# A minibinder against a BFN domain-containing protein from Methanomicrobiales

The binder covers a stretch of strands and loops on this BFN domain-containing protein, where acidic side chains and an arginine border a patch of aromatic and aliphatic residues. The 73-residue binder meets this surface mainly through its second helix.

Target sequence: MTQVRCEVKGVFMATGETATIPLVILTDGSDRFLPIFIGIWEAVSINSAKNREVLPRPFTHDLFLDLCAKFSITLRSLQIDSVEDGVYYAQLVFVNNRHEEYLDCRPSDGIALALRGDVPIFVEETVLATAAQKNEDLPQVVDLMAFLQK

Starting binder sequence: NEFLEDEEAREEYEELQRAAFRARLKLQKEGDEKLAREIFRASMKLEYAFELNGNAEMAKKAMKKLKELLKEV

Structure prediction before any mutation:
Amino acid sequence: MTQVRCEVKGVFMATGETATIPLVILTDGSDRFLPIFIGIWEAVSINSAKNREVLPRPFTHDLFLDLCAKFSITLRSLQIDSVEDGVYYAQLVFVNNRHEEYLDCRPSDGIALALRGDVPIFVEETVLATAAQKNEDLPQVVDLMAFLQK
Amino acid sequence: NEFLEDEEAREEYEELQRAAFRARLKLQKEGDEKLAREIFRASMKLEYAFELNGNAEMAKKAMKKLKELLKEV
């Protein structure tokens, strides 16, 4: 089992004949791109964190990290460890008094938190091998904020 | 899709998600992390099918699986 460090390429709206759905695309710096479909509110949160926007009212993800800080719980990383039928399974990894603790999470929440905490996002090699696509095979997308301003 | 847009199906979906949340809270207090994780994963698959993928068959399978898991709580 091999964890691969990935970065957020961006947050987009997938466009098509049936529906317009938000997604985040992760990259390992190669020709592999991992599209993960997510909810609109989580997409906005991820985009806000990626652009390092300071908003007048914090997202729930900001409150989550404030709670961690108050109780001396350190976020270490996000791990996306498996995929089944387009559904990705992930865990946040925390350190509390030198012990690692794991919390099952939606990838969207994990990514939003990882970006805010400035910690790595890891994806299992098997997930990338199964679900990553080349750039030319990615769905047709538009930038999230460009879509929402219409 | 008629199933995913049906009012009764939407109501059942929402009730199942509420039941899953309550069950996970109970199981976590009891220390049954395995079943709690299974319920969390089934709930995620249901949400994906119902809200994102728009796949009625996947949604029905996920509903059935979640109902089965909830009986063990």
């Amino acid at each position: 089992m091999t964890q691969v460090r990935c970065e957020v390429k961006g947050v987009f709206m997938a466009t098509g004949e049936t529906a317009t759905i938000p997604l985040v695309i992760l990259t390992d710096g190669s020709d592999r791109f991992l599209p993960i479909f997510i909810g609109i509110w989580e997409a906005v949160s991820i985009n806000s964190a990626k652009n390092r926007e300071v908003l007048p009212r914090p997202f729930t993800h900001d409150l989550f990290l404030d709670l961690c800080a108050k109780f001396s719980i350190t976020l270490r990383s996000l791990q996306i460890d498996s995929v089944e039928d387009g559904v990705y399974y992930a865990q946040l990894v925390f350190v509390n008094n030198r012990h690692e603790e794991y919390l099952d999470c939606r990838p969207s929440d994990g990514i939003a938190l990882a970006l805010r905490g400035d910690v790595p996002i890891f994806v299992e090699e098997t997930v990338l091998a199964t679900a990553a696509q080349k750039n030319e095979d990615l769905p047709q997308v538009v930038d999230l904020m460009a879509f929402l301003q219409k | 899709n008629e199933f995913l847009e049906d009012e009764e199906a939407r109501e059942e979906y929402e009730e199942l998600q509420r039941a899953a949340f309550r069950a996970r809270l109970k199981l976590q207090k009891e220390g049954d992390e395995k079943l709690a994780r299974e319920i969390f994963r089934a709930s995620m698959k249901l949400e994906y099918a119902f809200e994102l993928n728009g796949n009625a068959e996947m949604a029905k399978k996920a509903m059935k699986k979640l109902k089965e898991l909830l009986k063990e709580v």

All structures and outcomes here are computational predictions, unconfirmed by experiment. Each candidate makes substitutions in the best design so far.

## Helix 2 and the central patch

The first candidate is p.Arg37Thr/p.Arg41Tyr/p.Met58Ile. Binder Arg37 forms salt bridges with target Asp81 and Asp104, binder Arg41 pairs with target Asp81, and binder Met58, on helix 3, grazes target Asp85 and Val87. In the presence of these substitutions, predicted binding appears greatly diminished. The binder cannot be placed reliably, perhaps because it loses positive charge opposite the aspartates.

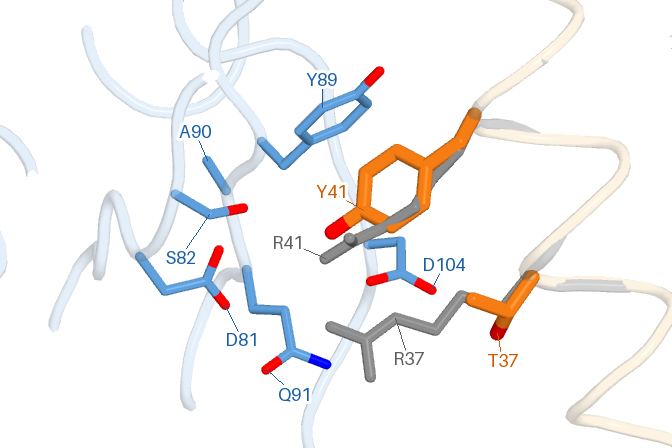
Substitutions p.Arg41Tyr/p.Arg37Thr are overlaid on the earlier pose near target Asp81, Tyr89 and Asp104, with old side chains gray, new ones orange and target residues blue. Each close-up shows one of several predicted models, with close polar atoms joined by dashes; the text counts only contacts that most of the models share.

In p.Met44Tyr/p.Lys65Arg, the original Met44 rests on target Val87, Tyr89 and Arg106, while binder Lys65 on helix 3 makes no lasting contact. With this pair included, the binder is predicted to far outbind the starting design, and both substitutions carry forward. Binder Tyr44 keeps the methionine's partners and adds target Pro107. Binder Arg65 stays unengaged, so fuller packing by the ring is the likelier cause, though it is not tested alone.

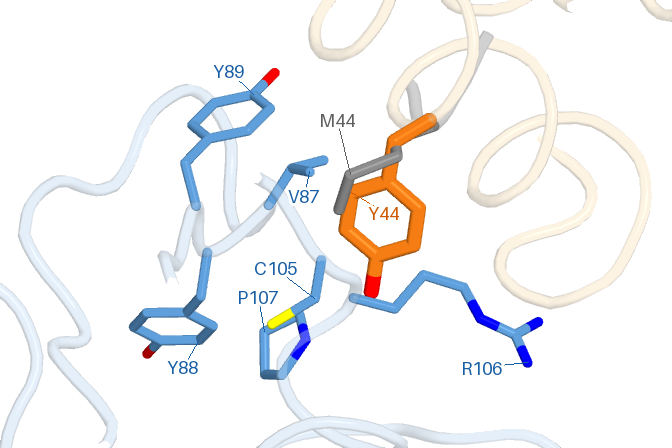
Substitution p.Met44Tyr is shown among target Val87, Tyr89, Arg106 and Pro107.

## The charged border

Next comes p.Arg37Gln/p.Glu47Asp/p.Leu52Phe. Binder Arg37 now touches target Gln91 as well as the aspartates, binder Glu47 pairs with target Arg106, and binder Leu52 leans on target Ile38. The prediction flags a possible large affinity loss. Binder Gln37 hydrogen-bonds only to target Asp104, and binder Asp47 disengages. The lost ion pairs probably outweigh the new contact between binder Phe52 and target Gly39.

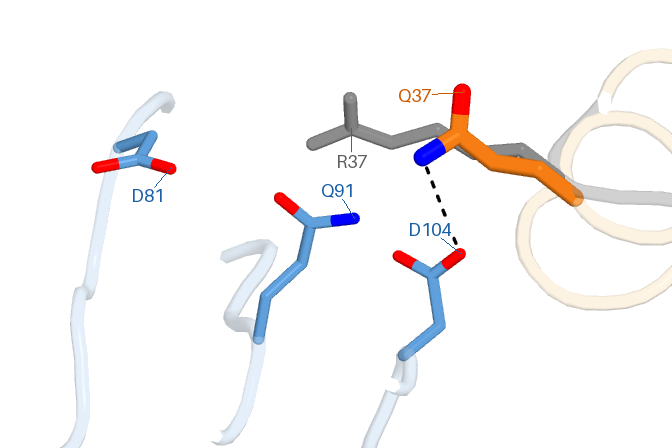
Substitution p.Arg37Gln is shown with target Asp81, Gln91 and Asp104.

Candidate p.Arg41Met/p.Glu47Asp/p.Met58Ile replaces the arginine touching target Asp81, Ser82 and Tyr89, the glutamate paired with target Arg106, and the peripheral methionine. With these present, modelled binding appears much weaker. Binder Met41 holds only target Tyr89, and binder Asp47 again has no partner. Closer packing of binder Ile58 on target Asp85 seems a poor exchange for those polar contacts.

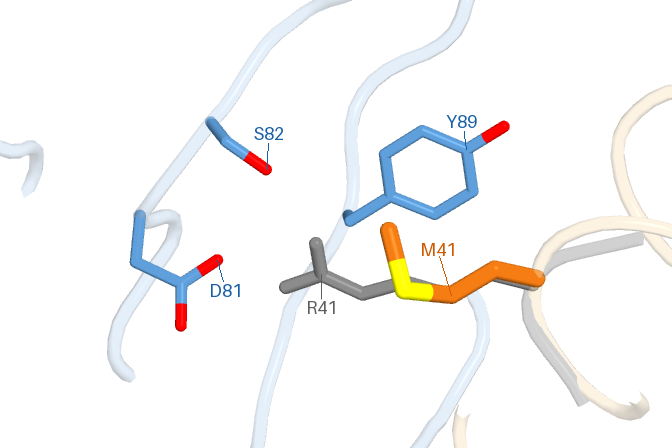
Substitution p.Arg41Met appears beside target Asp81, Ser82 and Tyr89.

With p.Arg37Lys/p.Leu52Ile, the changes fall on the arginine spanning target Asp81, Gln91 and Asp104 and the leucine on target Ile38. This binder is expected to track the best design so far closely, and it is not adopted. Binder Lys37 retains only target Asp104, while binder Ile52 and Tyr48 both pick up target Phe37. Extra hydrophobic packing may offset the reduced polar network.

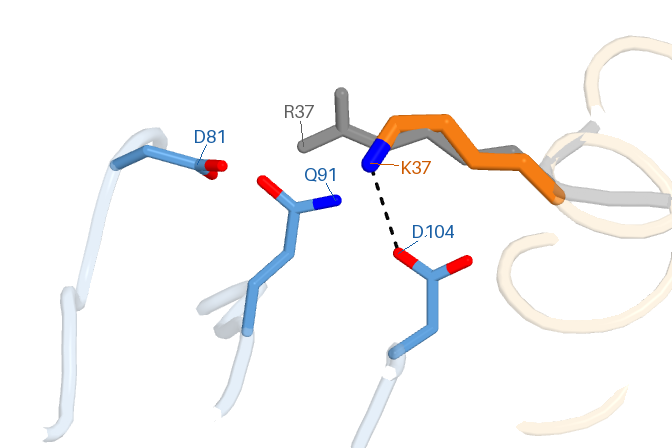
Substitution p.Arg37Lys is drawn with target Asp81, Gln91 and Asp104.

Candidate p.Phe40Arg/p.Glu47Asp/p.Leu52Met alters the ring lying on target Asp104 and Cys105, along with the partners of target Arg106 and Ile38. It is flagged for a possible steep drop in computed affinity. Binder Arg40 pairs with target Asp104 but leaves Cys105, binder Asp47 is unengaged, and binder Met52 stays on target Ile38. Binder Arg37 and Arg41 both lose target Asp81, suggesting that another arginine may disturb its neighbours.

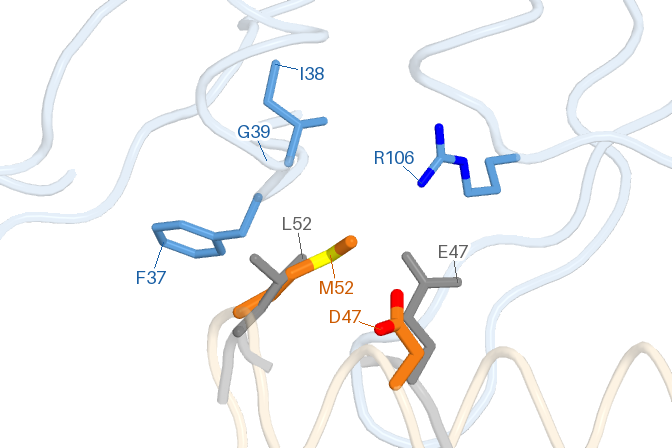
Substitutions p.Leu52Met/p.Glu47Asp are shown with target Phe37, Ile38, Gly39 and Arg106.

The set p.Arg37Lys/p.Glu47Asp/p.Lys64Glu changes the partners of target Asp104 and Arg106, plus a helix 3 lysine with no stable contact. In its presence, predicted binding appears diminished. Binder Lys37 again keeps only target Asp104, and neither binder Asp47 nor Glu64 engages. Aspartate is one methylene shorter than glutamate and probably cannot reach target Arg106.

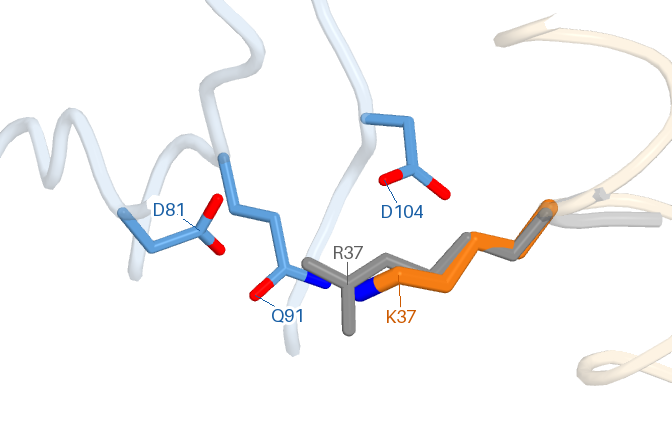
Target Asp81, Gln91 and Asp104 are drawn around p.Arg37Lys.

## The hydrophobic patch and its neighbours

In p.Arg41Glu/p.Tyr48Phe, the outgoing arginine contacts target Asp81, Ser82 and Tyr89, and the tyrosine sits against target Val87. As long as this pair is included, the binder is predicted to underperform the best design so far. Binder Phe48 adds target Phe37, but binder Glu41 keeps only target Tyr89. Putting an acid near target Asp81 is a plausible cost.

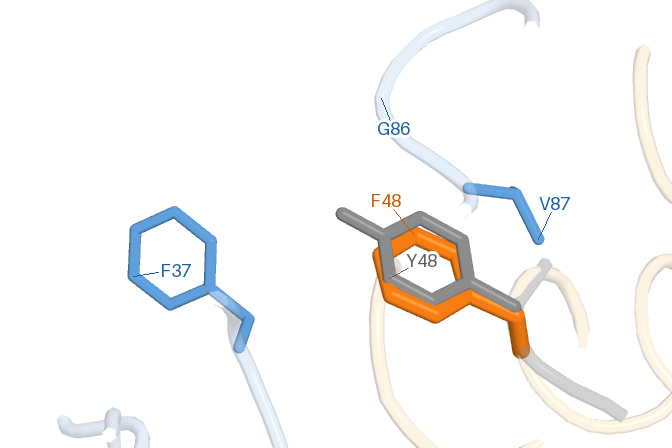
Substitution p.Tyr48Phe is shown beside target Phe37, Gly86 and Val87.

Candidate p.Arg37Glu/p.Tyr48Leu reverses the charge facing target Asp81 and Asp104 and makes the ring on target Val87 aliphatic. The prediction flags a possible major loss of affinity. No dependable arrangement of the complex emerges, so repulsion between acids is only a chemical inference.

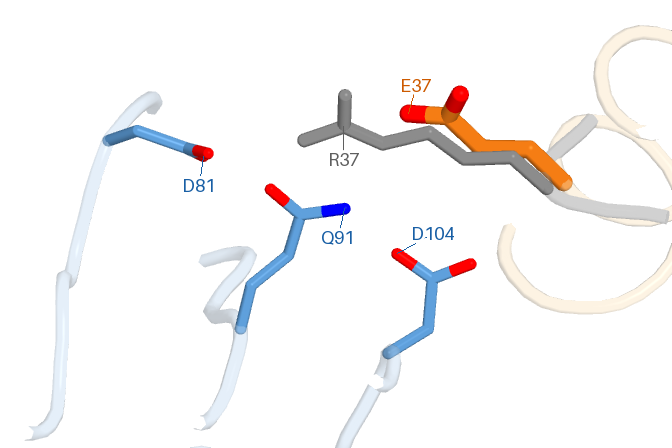
Substitution p.Arg37Glu appears with target Asp81, Gln91 and Asp104.

The pair p.Tyr44Asn/p.Tyr48Ser puts small polar residues in place of rings that together cover target Val87, Tyr89, Arg106 and Pro107. In its presence, computed binding appears sharply reduced. Binder Asn44 only skims the patch, although binder Ser48 still meets target Val87. The smaller side chains probably bury too little surface.

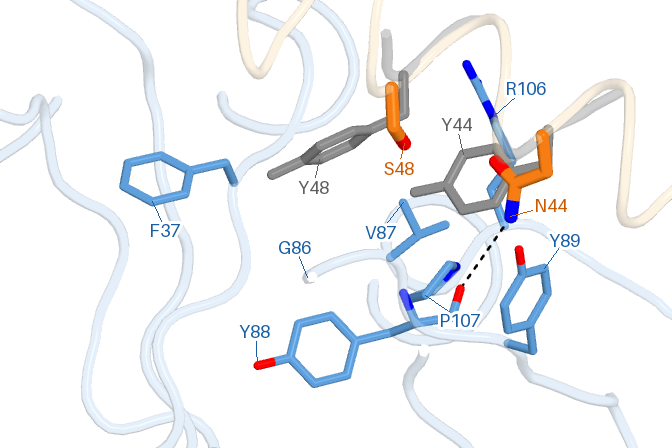
Substitutions p.Tyr44Asn/p.Tyr48Ser are drawn with target Val87, Tyr89, Arg106 and Pro107.

In p.Asp32Asn/p.Leu52Ile/p.Lys67Arg, only the leucine has a steady partner, target Ile38. Binder Asp32 lies in a loop and Lys67 on helix 3. With this set included, the binder is expected to outbind the best design so far, and all three substitutions carry forward. Binder Ile52 and Tyr48 gain target Phe37, and binder Met58 settles on target Val87, as in the earlier Ile52 candidate. Binder Asn32 and Arg67 remain unengaged, so the fit of the beta-branched isoleucine is the likely, though unisolated, cause.

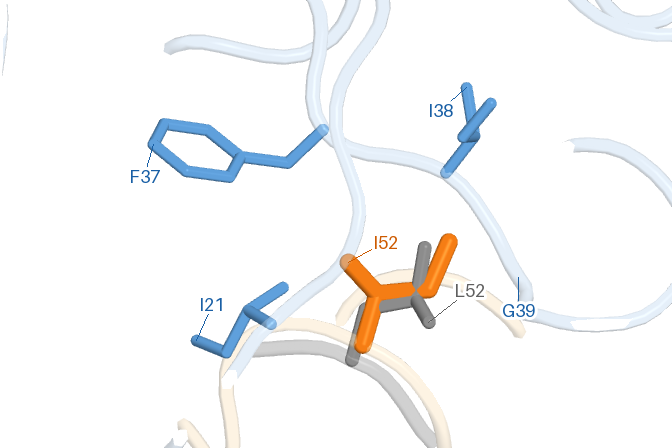
Substitution p.Leu52Ile is shown with target Ile21, Phe37, Ile38 and Gly39.

## Along the contact face of helix 2

Candidate p.Phe40Ile/p.Arg41His changes the ring on target Asp104 and Cys105 and the arginine on target Asp81, Ser82 and Tyr89. It is flagged for a possible large fall in predicted affinity. Binder Ile40 keeps only target Asp104, and binder His41 only target Tyr89. Binder Tyr44 shifts from target Val87 and Pro107 toward Asp104 and Cys105, so the disturbance may extend to the central packing.

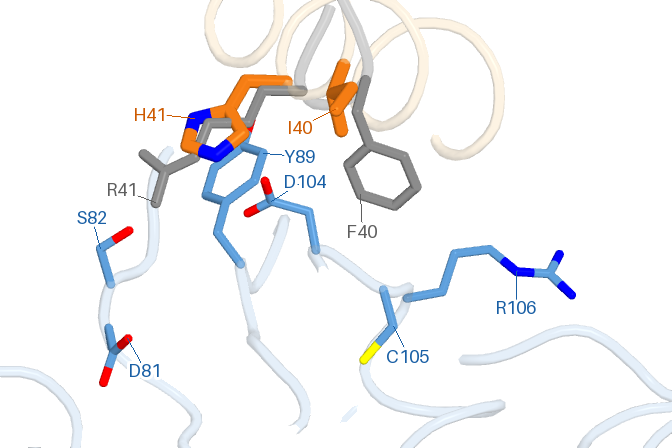
Substitutions p.Arg41His/p.Phe40Ile appear with target Asp81, Tyr89, Asp104 and Cys105.

In p.Arg37Tyr/p.Lys45Gln/p.Ile52Val, the original arginine pairs with target Asp81 and Asp104, the lysine pairs with target Glu84 and Asp85, and the isoleucine covers target Phe37 and Ile38. With these changes, modelled binding appears greatly diminished. Binder Val52 keeps its partners, but binder Tyr37 merely rests on target Asp104 and binder Gln45 hydrogen-bonds to target Asp85. Lost charge complementarity is the probable reason.

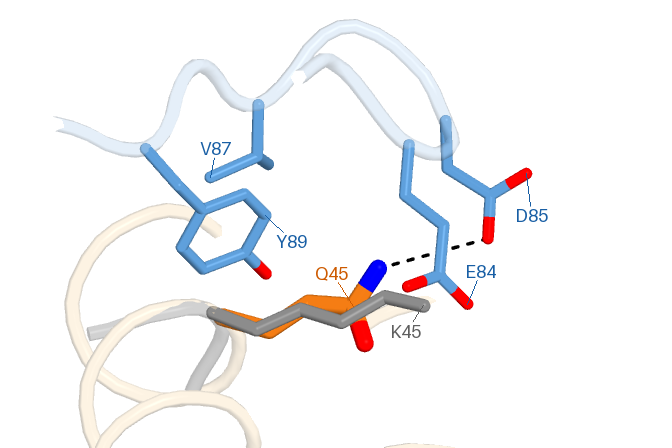
Substitution p.Lys45Gln is shown with target Glu84, Asp85, Val87 and Tyr89.

The pair p.Arg41Trp/p.Ile52Tyr introduces aromatics where the arginine meets target Asp81, Ser82 and Tyr89 and the isoleucine meets target Phe37 and Ile38. This binder is predicted to fall far short of the best design so far. Binder Trp41 trades target Asp81 and Ser82 for Asp104, and binder Tyr52 trades target Phe37 for Gly39. Despite new hydrogen bonds, the bulk may displace neighbours, since binder Tyr44 loses target Tyr89.

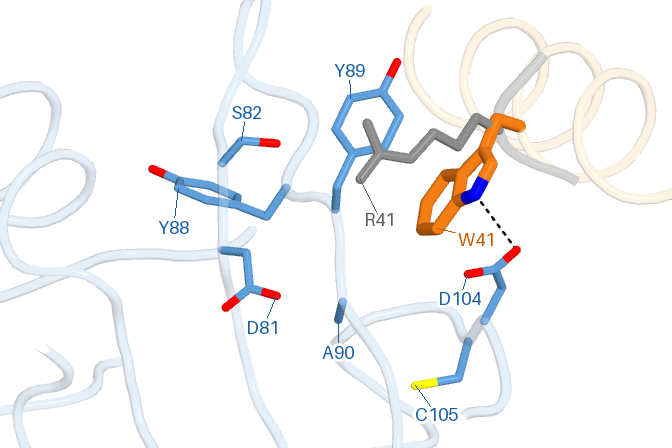
Substitution p.Arg41Trp is drawn among target Asp81, Ser82, Tyr89 and Asp104.

Candidate p.Phe40Leu/p.Tyr48Phe alters the ring on target Asp104 and Cys105 and the ring on target Phe37 and Val87. The computed result flags a possible large affinity loss. Binder Phe48 keeps its partners and adds target Gly86, whereas binder Leu40 loses target Cys105, and binder Arg37 and Arg41 release target Asp81. Phenylalanine at binder position 40 may help seat this part of the helix.

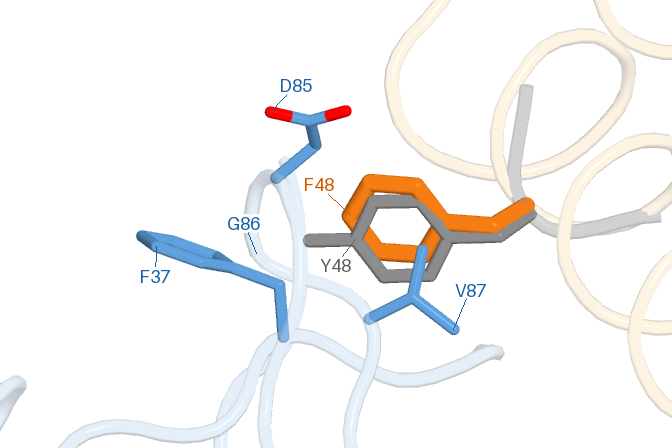
Substitution p.Tyr48Phe appears with target Phe37, Asp85, Gly86 and Val87.

The pair p.Arg37Asn/p.Tyr48Val shortens the side chain spanning target Asp81, Gln91 and Asp104 and the one on target Phe37 and Val87. In its presence, predicted binding appears weaker. Binder Asn37 touches only target Asp104, without a salt bridge, and binder Val48 only target Val87. Lost charge and reach probably both contribute.

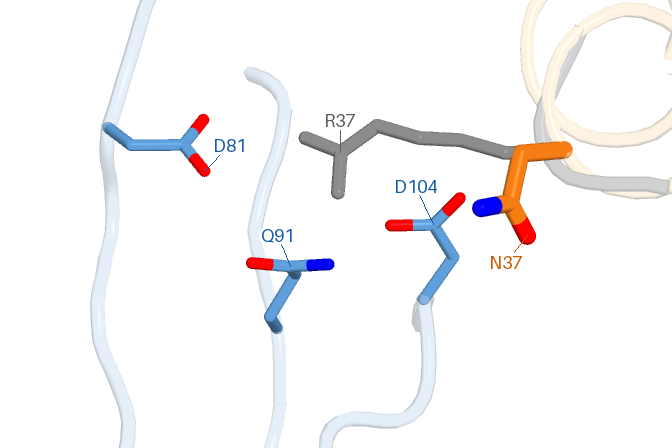
Substitution p.Arg37Asn is shown beside target Asp81, Gln91 and Asp104.

Candidate p.Phe40Val/p.Lys45Arg/p.Ile52Ala replaces the ring on target Asp104 and Cys105, the lysine on target Glu84 and Asp85, and the isoleucine on target Phe37 and Ile38. With this set included, the binder is expected to trail the best design so far by a wide margin. Its placement is too uncertain for contacts to explain the result, though shrinking two hydrophobic side chains is a plausible cause.

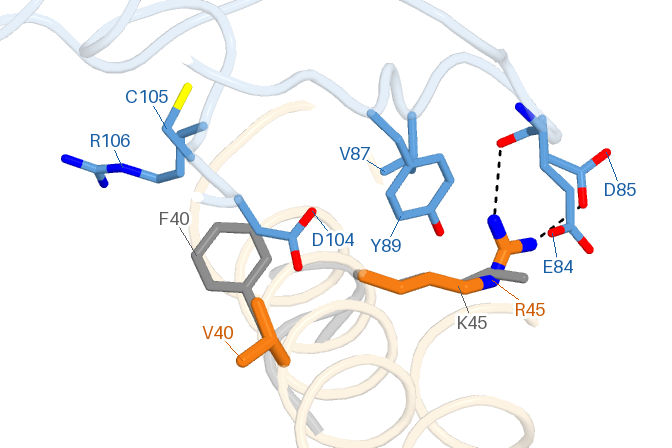
Substitutions p.Lys45Arg/p.Phe40Val are drawn with target Glu84, Asp85, Asp104 and Cys105.

## The whole interface

The best design overall carries p.Asp32Asn/p.Met44Tyr/p.Leu52Ile/p.Lys65Arg/p.Lys67Arg. It is predicted to bind far better than the starting design, with a confidently modelled interface.

Final binder sequence: NEFLEDEEAREEYEELQRAAFRARLKLQKEGNEKLAREIFRASYKLEYAFEINGNAEMAKKAMKRLRELLKEV

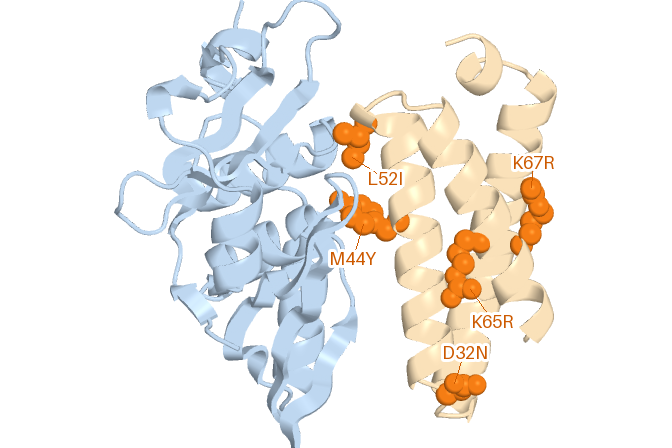
The final complex shows the target in pale blue and the binder in pale orange, with side chains that differ from the start as orange spheres.

The predictions favor a helix with a hydrophobic contact face bordered by long, charged side chains. For packing, they favor binder Tyr44 over target Val87, Tyr89, Arg106 and Pro107, binder Phe40 on target Asp104 and Cys105, binder Tyr48 on target Phe37 and Val87, and binder Ile52 on target Phe37 and Ile38. For charge pairing, they favor binder Arg37 opposite target Asp81 and Asp104, binder Arg41 opposite target Asp81, binder Lys45 opposite target Glu84 and Asp85, and binder Glu47 opposite target Arg106. Lysine at binder position 37 appears tolerable alongside Ile52.

On the binder, the predictions disfavor removing or reversing those positive charges, shortening Glu47, replacing Phe40, and putting small residues at 44 or 48. Because every candidate combines substitutions, these preferences are inferred from recurring patterns.